# Reviewing substitutions in a minibinder against Ycf54

The target was the uncharacterized protein Ycf54 from Pyropia yezoensis.

Target sequence: MTTYYFALASQNFLLVQEPLEEVFRERVNYYQSNNKAIDFWLIPNPSFLEKPEMISFKNLVPKDAVAIISTNPIFINWLKLRIGYICIGQFEDNLQLSEESLNITVLTDKI

Starting minibinder: QNAAEYLYRFFDSLPGYRREDYIRRVEDEIDELESSGSDSEDQRINVEVLRQDLEIAREYMRERQ

A model of the two together, with the target as the first chain:
Amino acid sequence: MTTYYFALASQNFLLVQEPLEEVFRERVNYYQSNNKAIDFWLIPNPSFLEKPEMISFKNLVPKDAVAIISTNPIFINWLKLRIGYICIGQFEDNLQLSEESLNITVLTDKI
Amino acid sequence: QNAAEYLYRFFDSLPGYRREDYIRRVEDEIDELESSGSDSEDQRINVEVLRQDLEIAREYMRERQ
């Protein structure tokens, strides 16, 4: 059982309006300089929002949601400081999230 | 340098009270992390990032007075 922390907003807000690519590039560069493996991921239309305990979050971002998730809650809190208008939460799961996630390196190249 | 450029653009988009609020919240987060007694790699890295962010933010505020 793994606890995942998330930052949640609409795709338009996070992927179009905000400079998320720049924010991610900063953190990826810092991780690479410290030989730290990437521990955060971007999940468009996250299926974890369909869990019953997530109804309040689903109501806040009912369509075209995207989540940034991490096992590192300090990273998620840092995102809230930088991006401001995002919802933060957590959930527990046994699943590998690689099937839903976008490669962070590909995201920094495209955004 | 890229971090400074991006943080300056972020601050330019904020009204003044949000800039001061950001600095205060970063200071509080650093204090919370350091008082936790943890010395994990994740905590150490994030504190270093937060201190760099704080230094850049303080310099921004001095230049924009």
């Amino acid at each position: 059982m793994t606890t995942y922390y998330f930052a949640l907003a609409s795709q338009n807000f996070l992927l179009v309006q905000e400079p998320l690519e720049e924010v991610f590039r900063e953190r990826v560069n810092y991780y690479q300089s410290n030989n730290k493996a990437i521990d955060f991921w971007l999940i468009p239309n996250p299926s974890f929002l369909e869990k019953p305990e997530m109804i309040s979050f689903k109501n806040l971002v009912p369509k075209d949601a995207v989540a940034i998730i991490s096992t590192n809650p300090i990273f998620i809190n840092w995102l809230k400081l930088r991006i401001g208008y995002i919802c933060i939460g957590q959930f527990e799961d046994n699943l590998q999230l690689s099937e839903e996630s976008l490669n962070i390196t590909v995201l920094t190249d495209k955004i | 340098q890229n971090a400074a450029e991006y943080l300056y653009r972020f601050f330019d988009s904020l009204p003044g009270y949000r800039r001061e609020d950001y600095i205060r919240r970063v200071e509080d987060e650093i204090d919370e992390l350091e008082s936790s007694g943890s010395d994990s790699e994740d905590q150490r890295i994030n504190v270093e990032v937060l201190r760099q962010d704080l230094e850049i933010a303080r310099e921004y505020m001095r230049e924009r007075q």

All structures and outcomes described here came from computation, and none was measured in an experiment.

## Round 1: R to M at position 25, N to K at 46, V to E at 49

The substitutions fell on the binder's second helix (R25) and third helix (N46 and V49). The starting design had no reliable placement on the target, so these residues had no identifiable partners. The variant ranked about level with it. Its placement was also uncertain, and the start remained the running best.

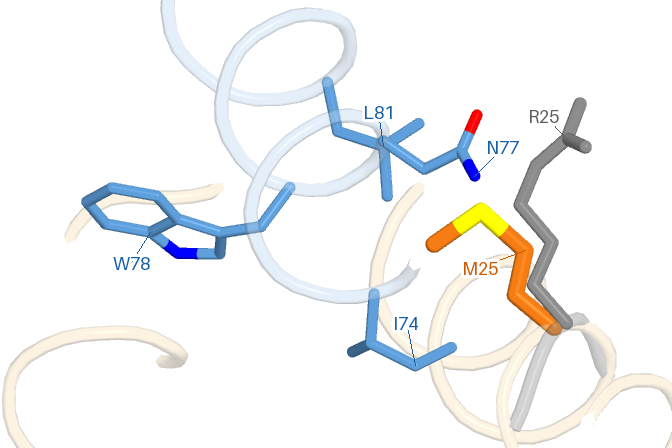
R to M at binder position 25, with the earlier binder overlaid on the new pose, showing the old side chain in gray, the new one in orange and target I74, N77, W78 and L81 in blue. Dashes in these pictures mark polar contacts in a single prediction; the discussion ignores those that don't recur across predictions.

## Round 2: A to P at position 3, N to Q at 46, E to M at 48

This round put a proline near the start of helix 1, while lengthening an amide and removing a charge in helix 3. None of the old residues had dependable contacts. Computed binding was essentially unchanged. No clear binding mode emerged, and the substitutions were dropped.

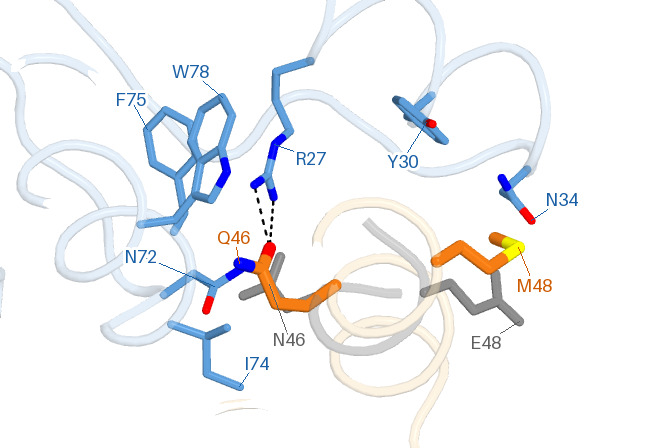
N to Q at binder position 46 and E to M at 48, with target R27, Y30, N34, N72, I74, F75 and W78.

## Round 3: L to W at position 33, E to Q at 41, V to M at 49

Larger hydrophobic side chains replaced the binder's L33 in helix 2 and V49 in helix 3, and E41, also in helix 3, lost its charge. Again there were no trustworthy contacts to start from. The variant was predicted to bind about as well as the start. The added bulk did not settle the pose and was not kept.

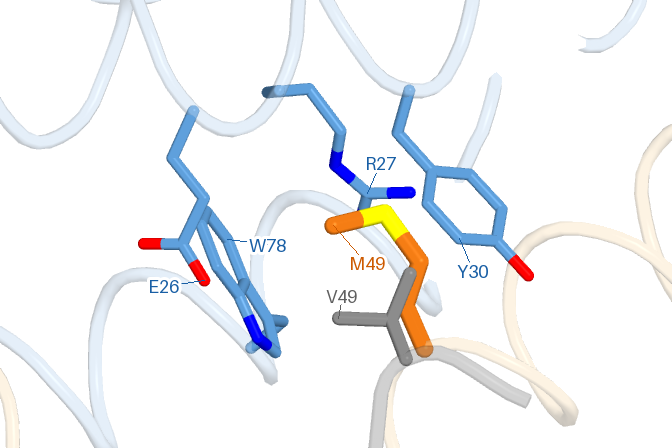
V to M at binder position 49, with target E26, R27, Y30 and W78.

## Round 4: R to F at position 18, N to H at 46, Q to I at 52

The binder's R18 in helix 2 and Q52 in helix 3 became hydrophobic, and N46 gave way to a histidine ring. None had a known partner. This combination underperformed the start in silico and was discarded. With neither design placed reliably, contacts could not explain the decline.

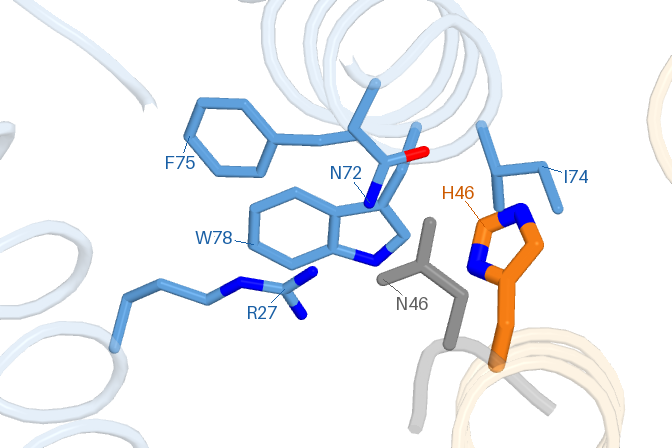
N to H at binder position 46, with target R27, N72, I74, F75 and W78.

## Round 5: F to Y at position 10, S to K at 13, Q to E at 43

Helix 1 of the still unplaced binder received a hydroxyl at position 10 and a positive charge at 13, while helix 3 received a negative charge at 43. Computed binding went up, making this the running best.

A defined pose appeared, in which binder Y10 lay against target R82, binder K13 grazed target Q17, and binder E43 rested on target I74. The lysine may have suited the acidic stretch of the target around E18, E21 and E22, but the gain could not be assigned to any one substitution.

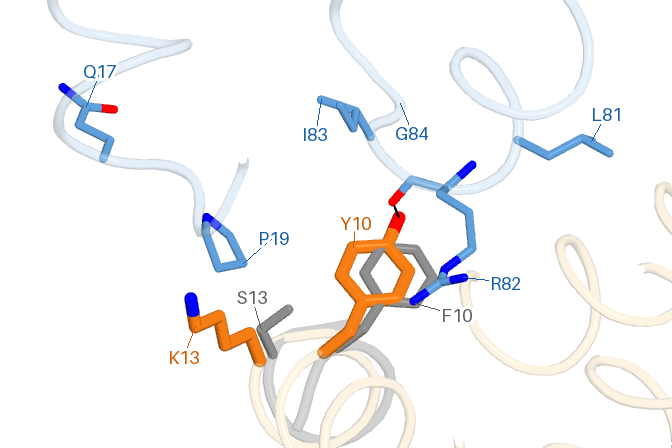
F to Y at binder position 10 and S to K at 13, with target Q17, P19, L81, R82, I83 and G84.

## Round 6: Y to D at position 6, R to K at 18, E to S at 48

Binder Y6, in helix 1, had only brushed target E22, E26 and R82. Binder R18 had packed against target Y85 and hydrogen-bonded to it, while binder E48 had just reached target Y30. The ranking hardly moved, and the running best stood.

The new D6 met target E26, putting its negative charge near both that residue and E22. Binder K18 kept only a faint contact with target Y85, and S48 had no steady partner. Elsewhere, binder Y10 gained a hydrogen bond to the backbone of target L81, and binder Q52 met target Y30, so gains and losses may have cancelled.

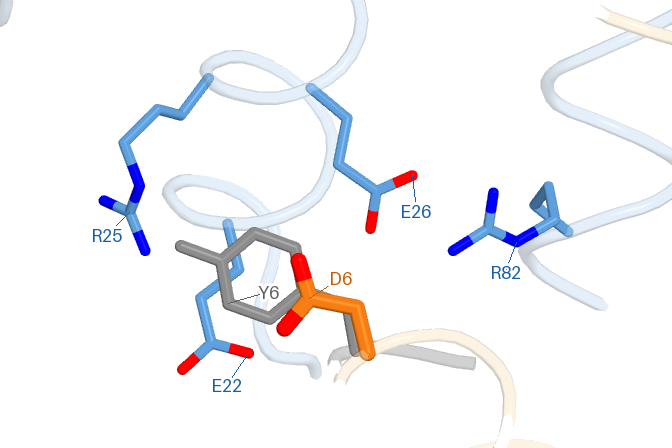
Y to D at binder position 6, with target E22, R25, E26 and R82.

## Round 7: Y to N at position 6

The same binder tyrosine, loosely touching target E22, E26 and R82, was replaced on its own by a small neutral amide. The variant was predicted to bind far better and became the running best.

N6 packed against target E26, and the pose shifted. Binder Y10 gained a hydrogen bond to target E18, and binder R9 reached target E22, although it also approached the like charge of target R25. The binder gave up packing of L7 on target R82 and L33 on target I74, along with a salt bridge from D42 to target K36. Removing the bulky ring probably let helix 1 settle more favorably against the target.

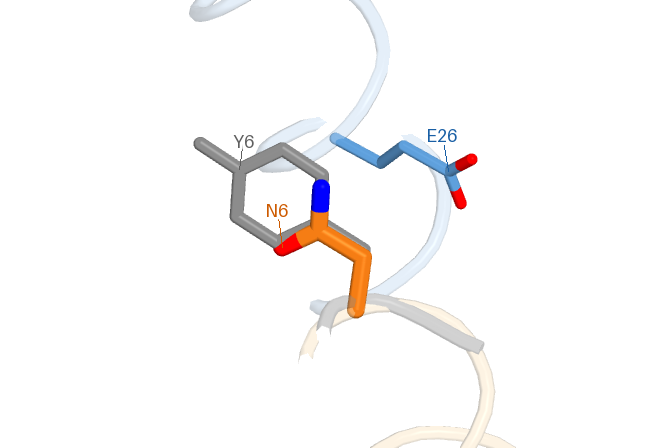
Y to N at binder position 6, with target E26 and the earlier binder overlaid on the new pose.

## Round 8: R to V at position 25

Binder R25 had hydrogen-bonded to the backbone of target L81 and R82 and packed against L81 and G84. Exchanging it for valine was predicted to destabilize the complex, so arginine stayed. The binder adopted a different pose, with V25 touching only target L81. A short, branched side chain probably lacked the reach to cover the end of this target helix.

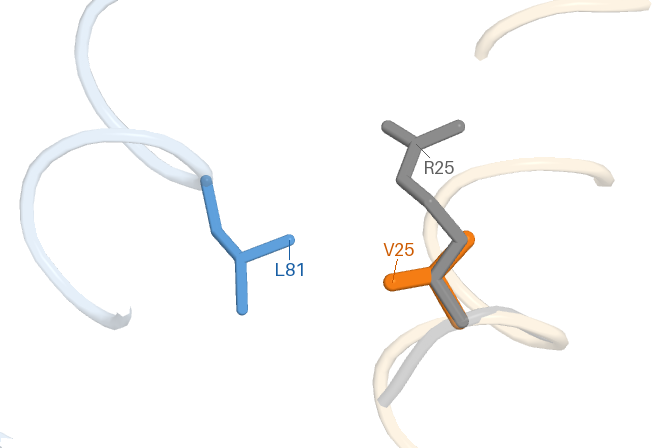
R to V at binder position 25, with target L81 and the earlier binder overlaid on the new pose.

## Round 9: A to P at position 3, K to L at 13, D to G at 21

Binder A3 had no steady partner, whereas K13 had packed on target P19 and E22 and formed salt bridges with E21 and E22. Binder D21, in helix 2, had hydrogen-bonded to target Y85. Computed binding fell steeply, and the variant was dropped.

The binder no longer had a dependable pose. Losing polar contacts on two helices was a plausible cause, as was weakening those helices with proline and glycine, and the round could not separate these effects.

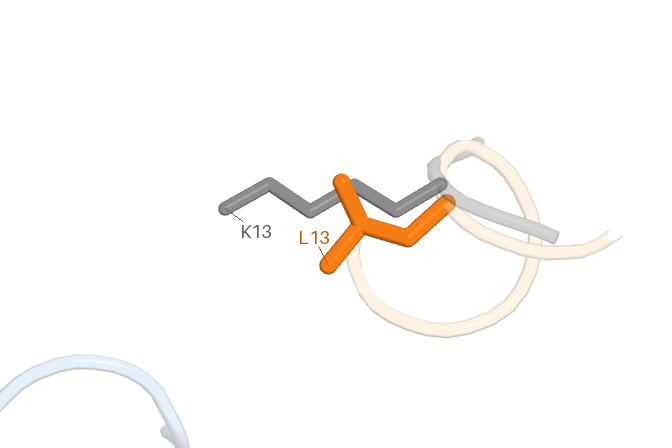
K to L at binder position 13, with the earlier binder overlaid on the new pose.

## Round 10: R to Y at position 9, K to H at 13, R to S at 25

Binder R9, in helix 1, had lain against target E22 and R25, forming a salt bridge with the former. Binder K13 had paired with target E21 and E22, and binder R25 had held the backbone of target L81 and R82. The variant ranked slightly lower and was not kept.

In a shifted pose, binder Y9 packed on target P19, H13 had no steady partner, and S25 barely reached target L81. Binder Y10 lost target E18, but binder N2 and A3 replaced N6 against target E26, and N6 bonded to the backbone of target E22. This rearrangement may have cushioned the loss of the charged side chains.

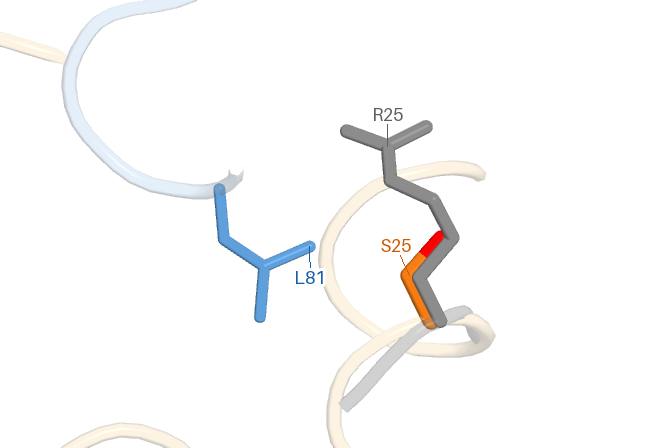
R to S at binder position 25, with target L81 and the earlier binder overlaid on the new pose.

## Round 11: N to F at position 46, V to D at 49

In helix 3, binder N46 had rested on target I74, while V49 had made no lasting contact. The pair outperformed the running best in silico and was carried forward.

F46 packed against both target I74 and W78, and D49 lightly touched target Y30. Binder Y10 lost its packing on target E18 and E22. An aromatic ring plausibly covered the hydrophobic I74 and W78 patch better than an amide had, although neither substitution was tested alone.

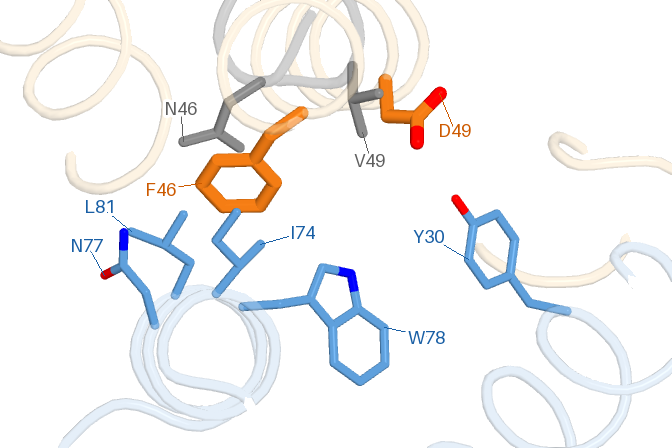
N to F at binder position 46 and V to D at 49, with target Y30, I74, N77, W78 and L81.

## Round 12: Y to F at position 10

Binder Y10 had packed on target P19, V23 and R82, with hydrogen bonds to E18 and the R82 backbone. Removing its hydroxyl left computed binding about the same, and tyrosine was retained.

F10 kept the packing without the hydrogen bonds. Binder K13 also lost its salt bridges and binder R25 its bond to the target R82 backbone, while binder D49 gained one to target Y30. The ring therefore seemed to matter more than the hydroxyl at this stage.

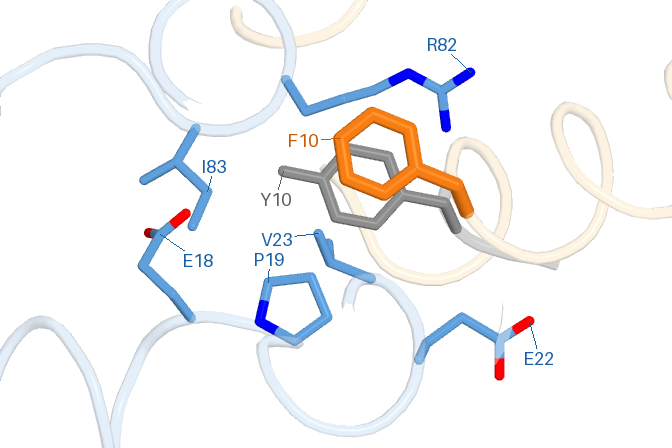
Y to F at binder position 10, with target E18, P19, E22, V23, R82 and I83.

## Round 13: Q to S at position 1, N to D at 6, E to A at 55

Binder N6 had packed against target E26. Neither Q1, at the binder's amino terminus, nor E55, in helix 3, had a steady partner. Together the substitutions were predicted to stabilize the complex, giving a new running best.

S1 and D6 both hydrogen-bonded to target N29, D6 stayed against target E26, and A55 made no lasting contact. Binder D49 now packed on and bonded to target Y30, and binder Y10 regained target E22. The bonds to N29 may have helped, as may removing a negative charge from a binder facing an acidic surface. Aspartate at position 6 had brought no gain in round 6, where it lacked the N29 bond, so its value probably depended on the pose and the accompanying substitutions.

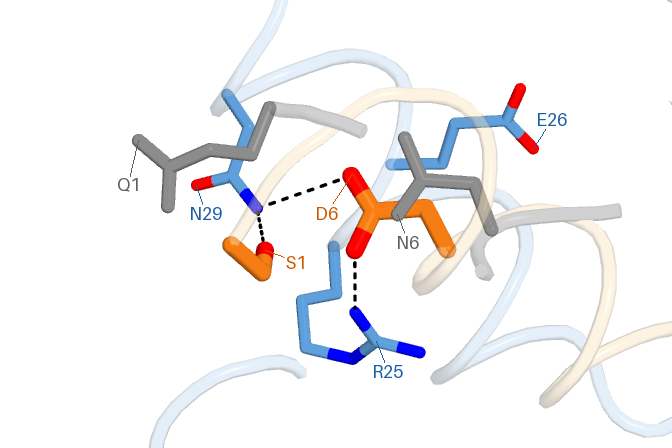
N to D at binder position 6 and Q to S at 1, with target R25, E26 and N29.

## Round 14: Y to W at position 10, D to E at 53

Binder Y10 had sat among target E18, P19, E22, V23 and R82. Binder D53, in helix 3, had formed a salt bridge with target R82 while lying near the like charge of E26. The larger pair performed about equally in silico and was not adopted.

W10 kept most of the packing but lost the tyrosine's hydrogen bonds. E53 preserved the salt bridge and added a bond to target W78. Meanwhile, binder R18 and D21 lost contacts with target Y85, and binder R25 lost its bond to the target R82 backbone, possibly offsetting that addition.

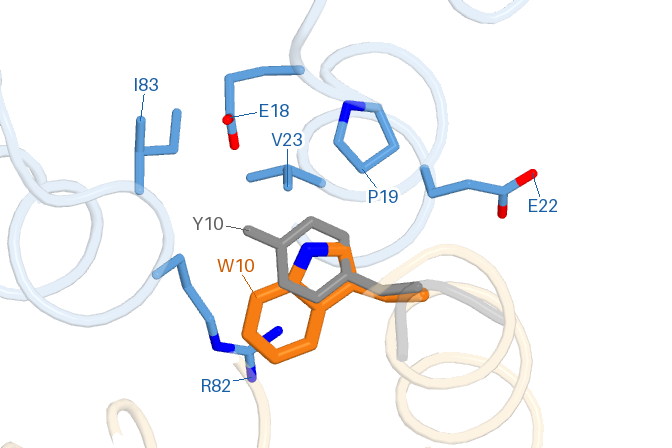
Y to W at binder position 10, with target E18, P19, E22, V23, R82 and I83.

## Round 15: R to V at position 9, R to L at 25

Binder R9 had packed on target E22 and the similarly charged target R25. The binder's own R25 had lain on target L81 and bonded to the backbone of L81 and R82. The variant was predicted to bind worse, so both arginines stayed.

V9 kept only target E22, and L25 scarcely touched target L81. Binder R18 and D21 lost contacts with target Y85, while binder S1 rearranged against target N29 and S33. A looser hold by helix 2 probably outweighed any relief of repulsion at position 9, though either substitution could have contributed.

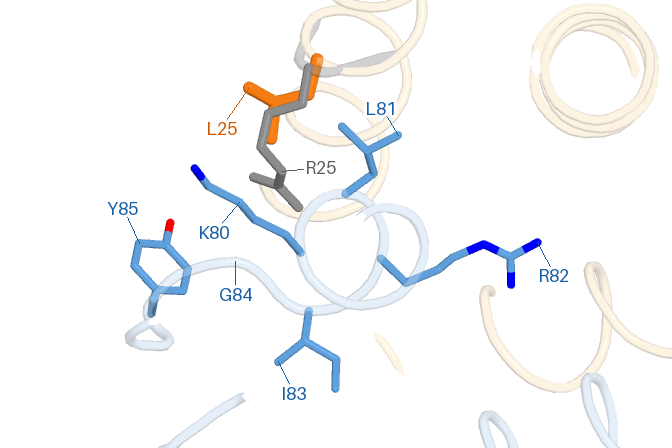
R to L at binder position 25, with target K80, L81, R82, I83, G84 and Y85.

## Round 16: Y to W at position 17, R to M at 25

In helix 2, binder Y17 had only skimmed target Y85, while binder R25 had engaged target L81 and R82 as before. Computed binding held roughly steady, leaving the running best in place.

W17 packed on target Y85, and M25 packed on target L81 without the backbone bonds. Contacts from binder Y10 to target E18, K13 to target E21 and D42 to target I74 were weakened or lost. Long, flexible methionine may have replaced arginine better than the shorter residues had, or the tryptophan may have compensated for it.

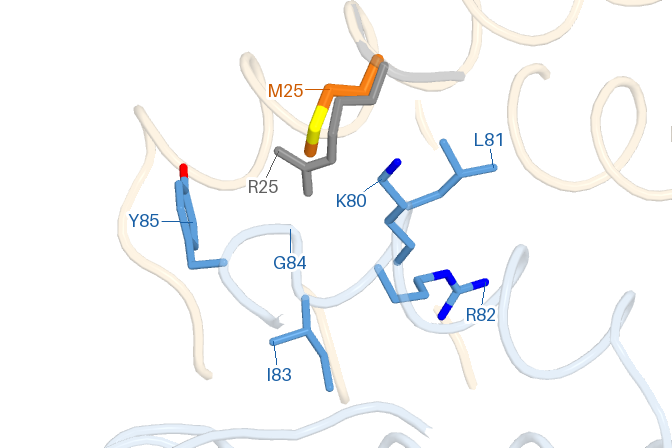
R to M at binder position 25, with target K80, L81, R82, I83, G84 and Y85.

## Round 17: D to L at position 6, Y to E at 22, F to V at 46

Each binder helix received a substitution. D6 had contacted target E26 and N29, Y22 had packed on target L81 and R82, and F46 had covered target I74 and W78. The variant ranked far lower and was discarded.

It could no longer be placed reliably. Removing two aromatic rings, and putting a charge where one had met a leucine, plausibly undermined the hydrophobic part of the interface. The individual costs, including that of losing the bond to target N29, remained unknown.

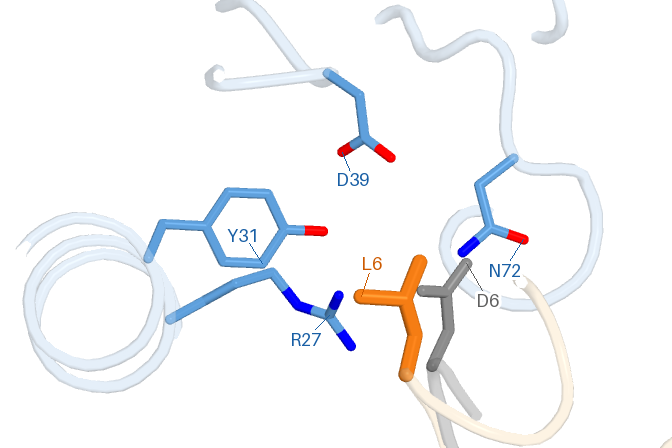
D to L at binder position 6, with target R27, Y31, D39 and N72 and the earlier binder overlaid on the new pose.

## The final design and what the predictions favored

The best design overall came from round 13 and combined the substitutions of rounds 5, 11 and 13, with aspartate superseding the asparagine of round 7. It was predicted to bind far better than the start, through a confidently modelled interface.

Final sequence: SNAAEDLYRYFDKLPGYRREDYIRRVEDEIDELESSGSDSEDERIFVEDLRQDLAIAREYMRERQ

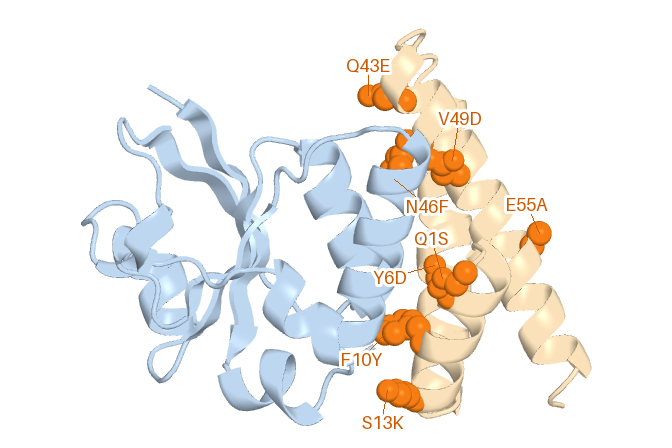
The whole final complex, with the target in pale blue, the binder in pale orange and side chains that differ from the start as orange spheres.

On binder helix 1, the predictions favored a small polar residue at position 6, against target E26 and within reach of N29. Replacing tyrosine there with asparagine was the only gain traced to a single substitution. Position 10 suited an aromatic ring against target P19, V23 and R82, with tyrosine, phenylalanine and tryptophan all tolerated. Lysine at 13 complemented target E21 and E22, although its salt bridges did not appear indispensable.

On helix 2, the favored designs kept a long side chain at position 25 against target L81. Arginine also reached the target backbone, and methionine was tolerated alongside tryptophan at 17. Binder Y22 covered target L81 and R82, while binder R18 and D21 held target Y85. On helix 3, the best design placed phenylalanine at 46 over target I74 and W78, aspartate at 49 by target Y30, and an acidic residue at 53 opposite target R82.

The predictions disfavored tyrosine at binder position 6 and shorter side chains at 25, most clearly valine. The largest losses came from combinations that removed several contacts at once, either by stripping the rings at 22 and 46 along with D6, or by replacing K13 while putting proline and glycine into helices.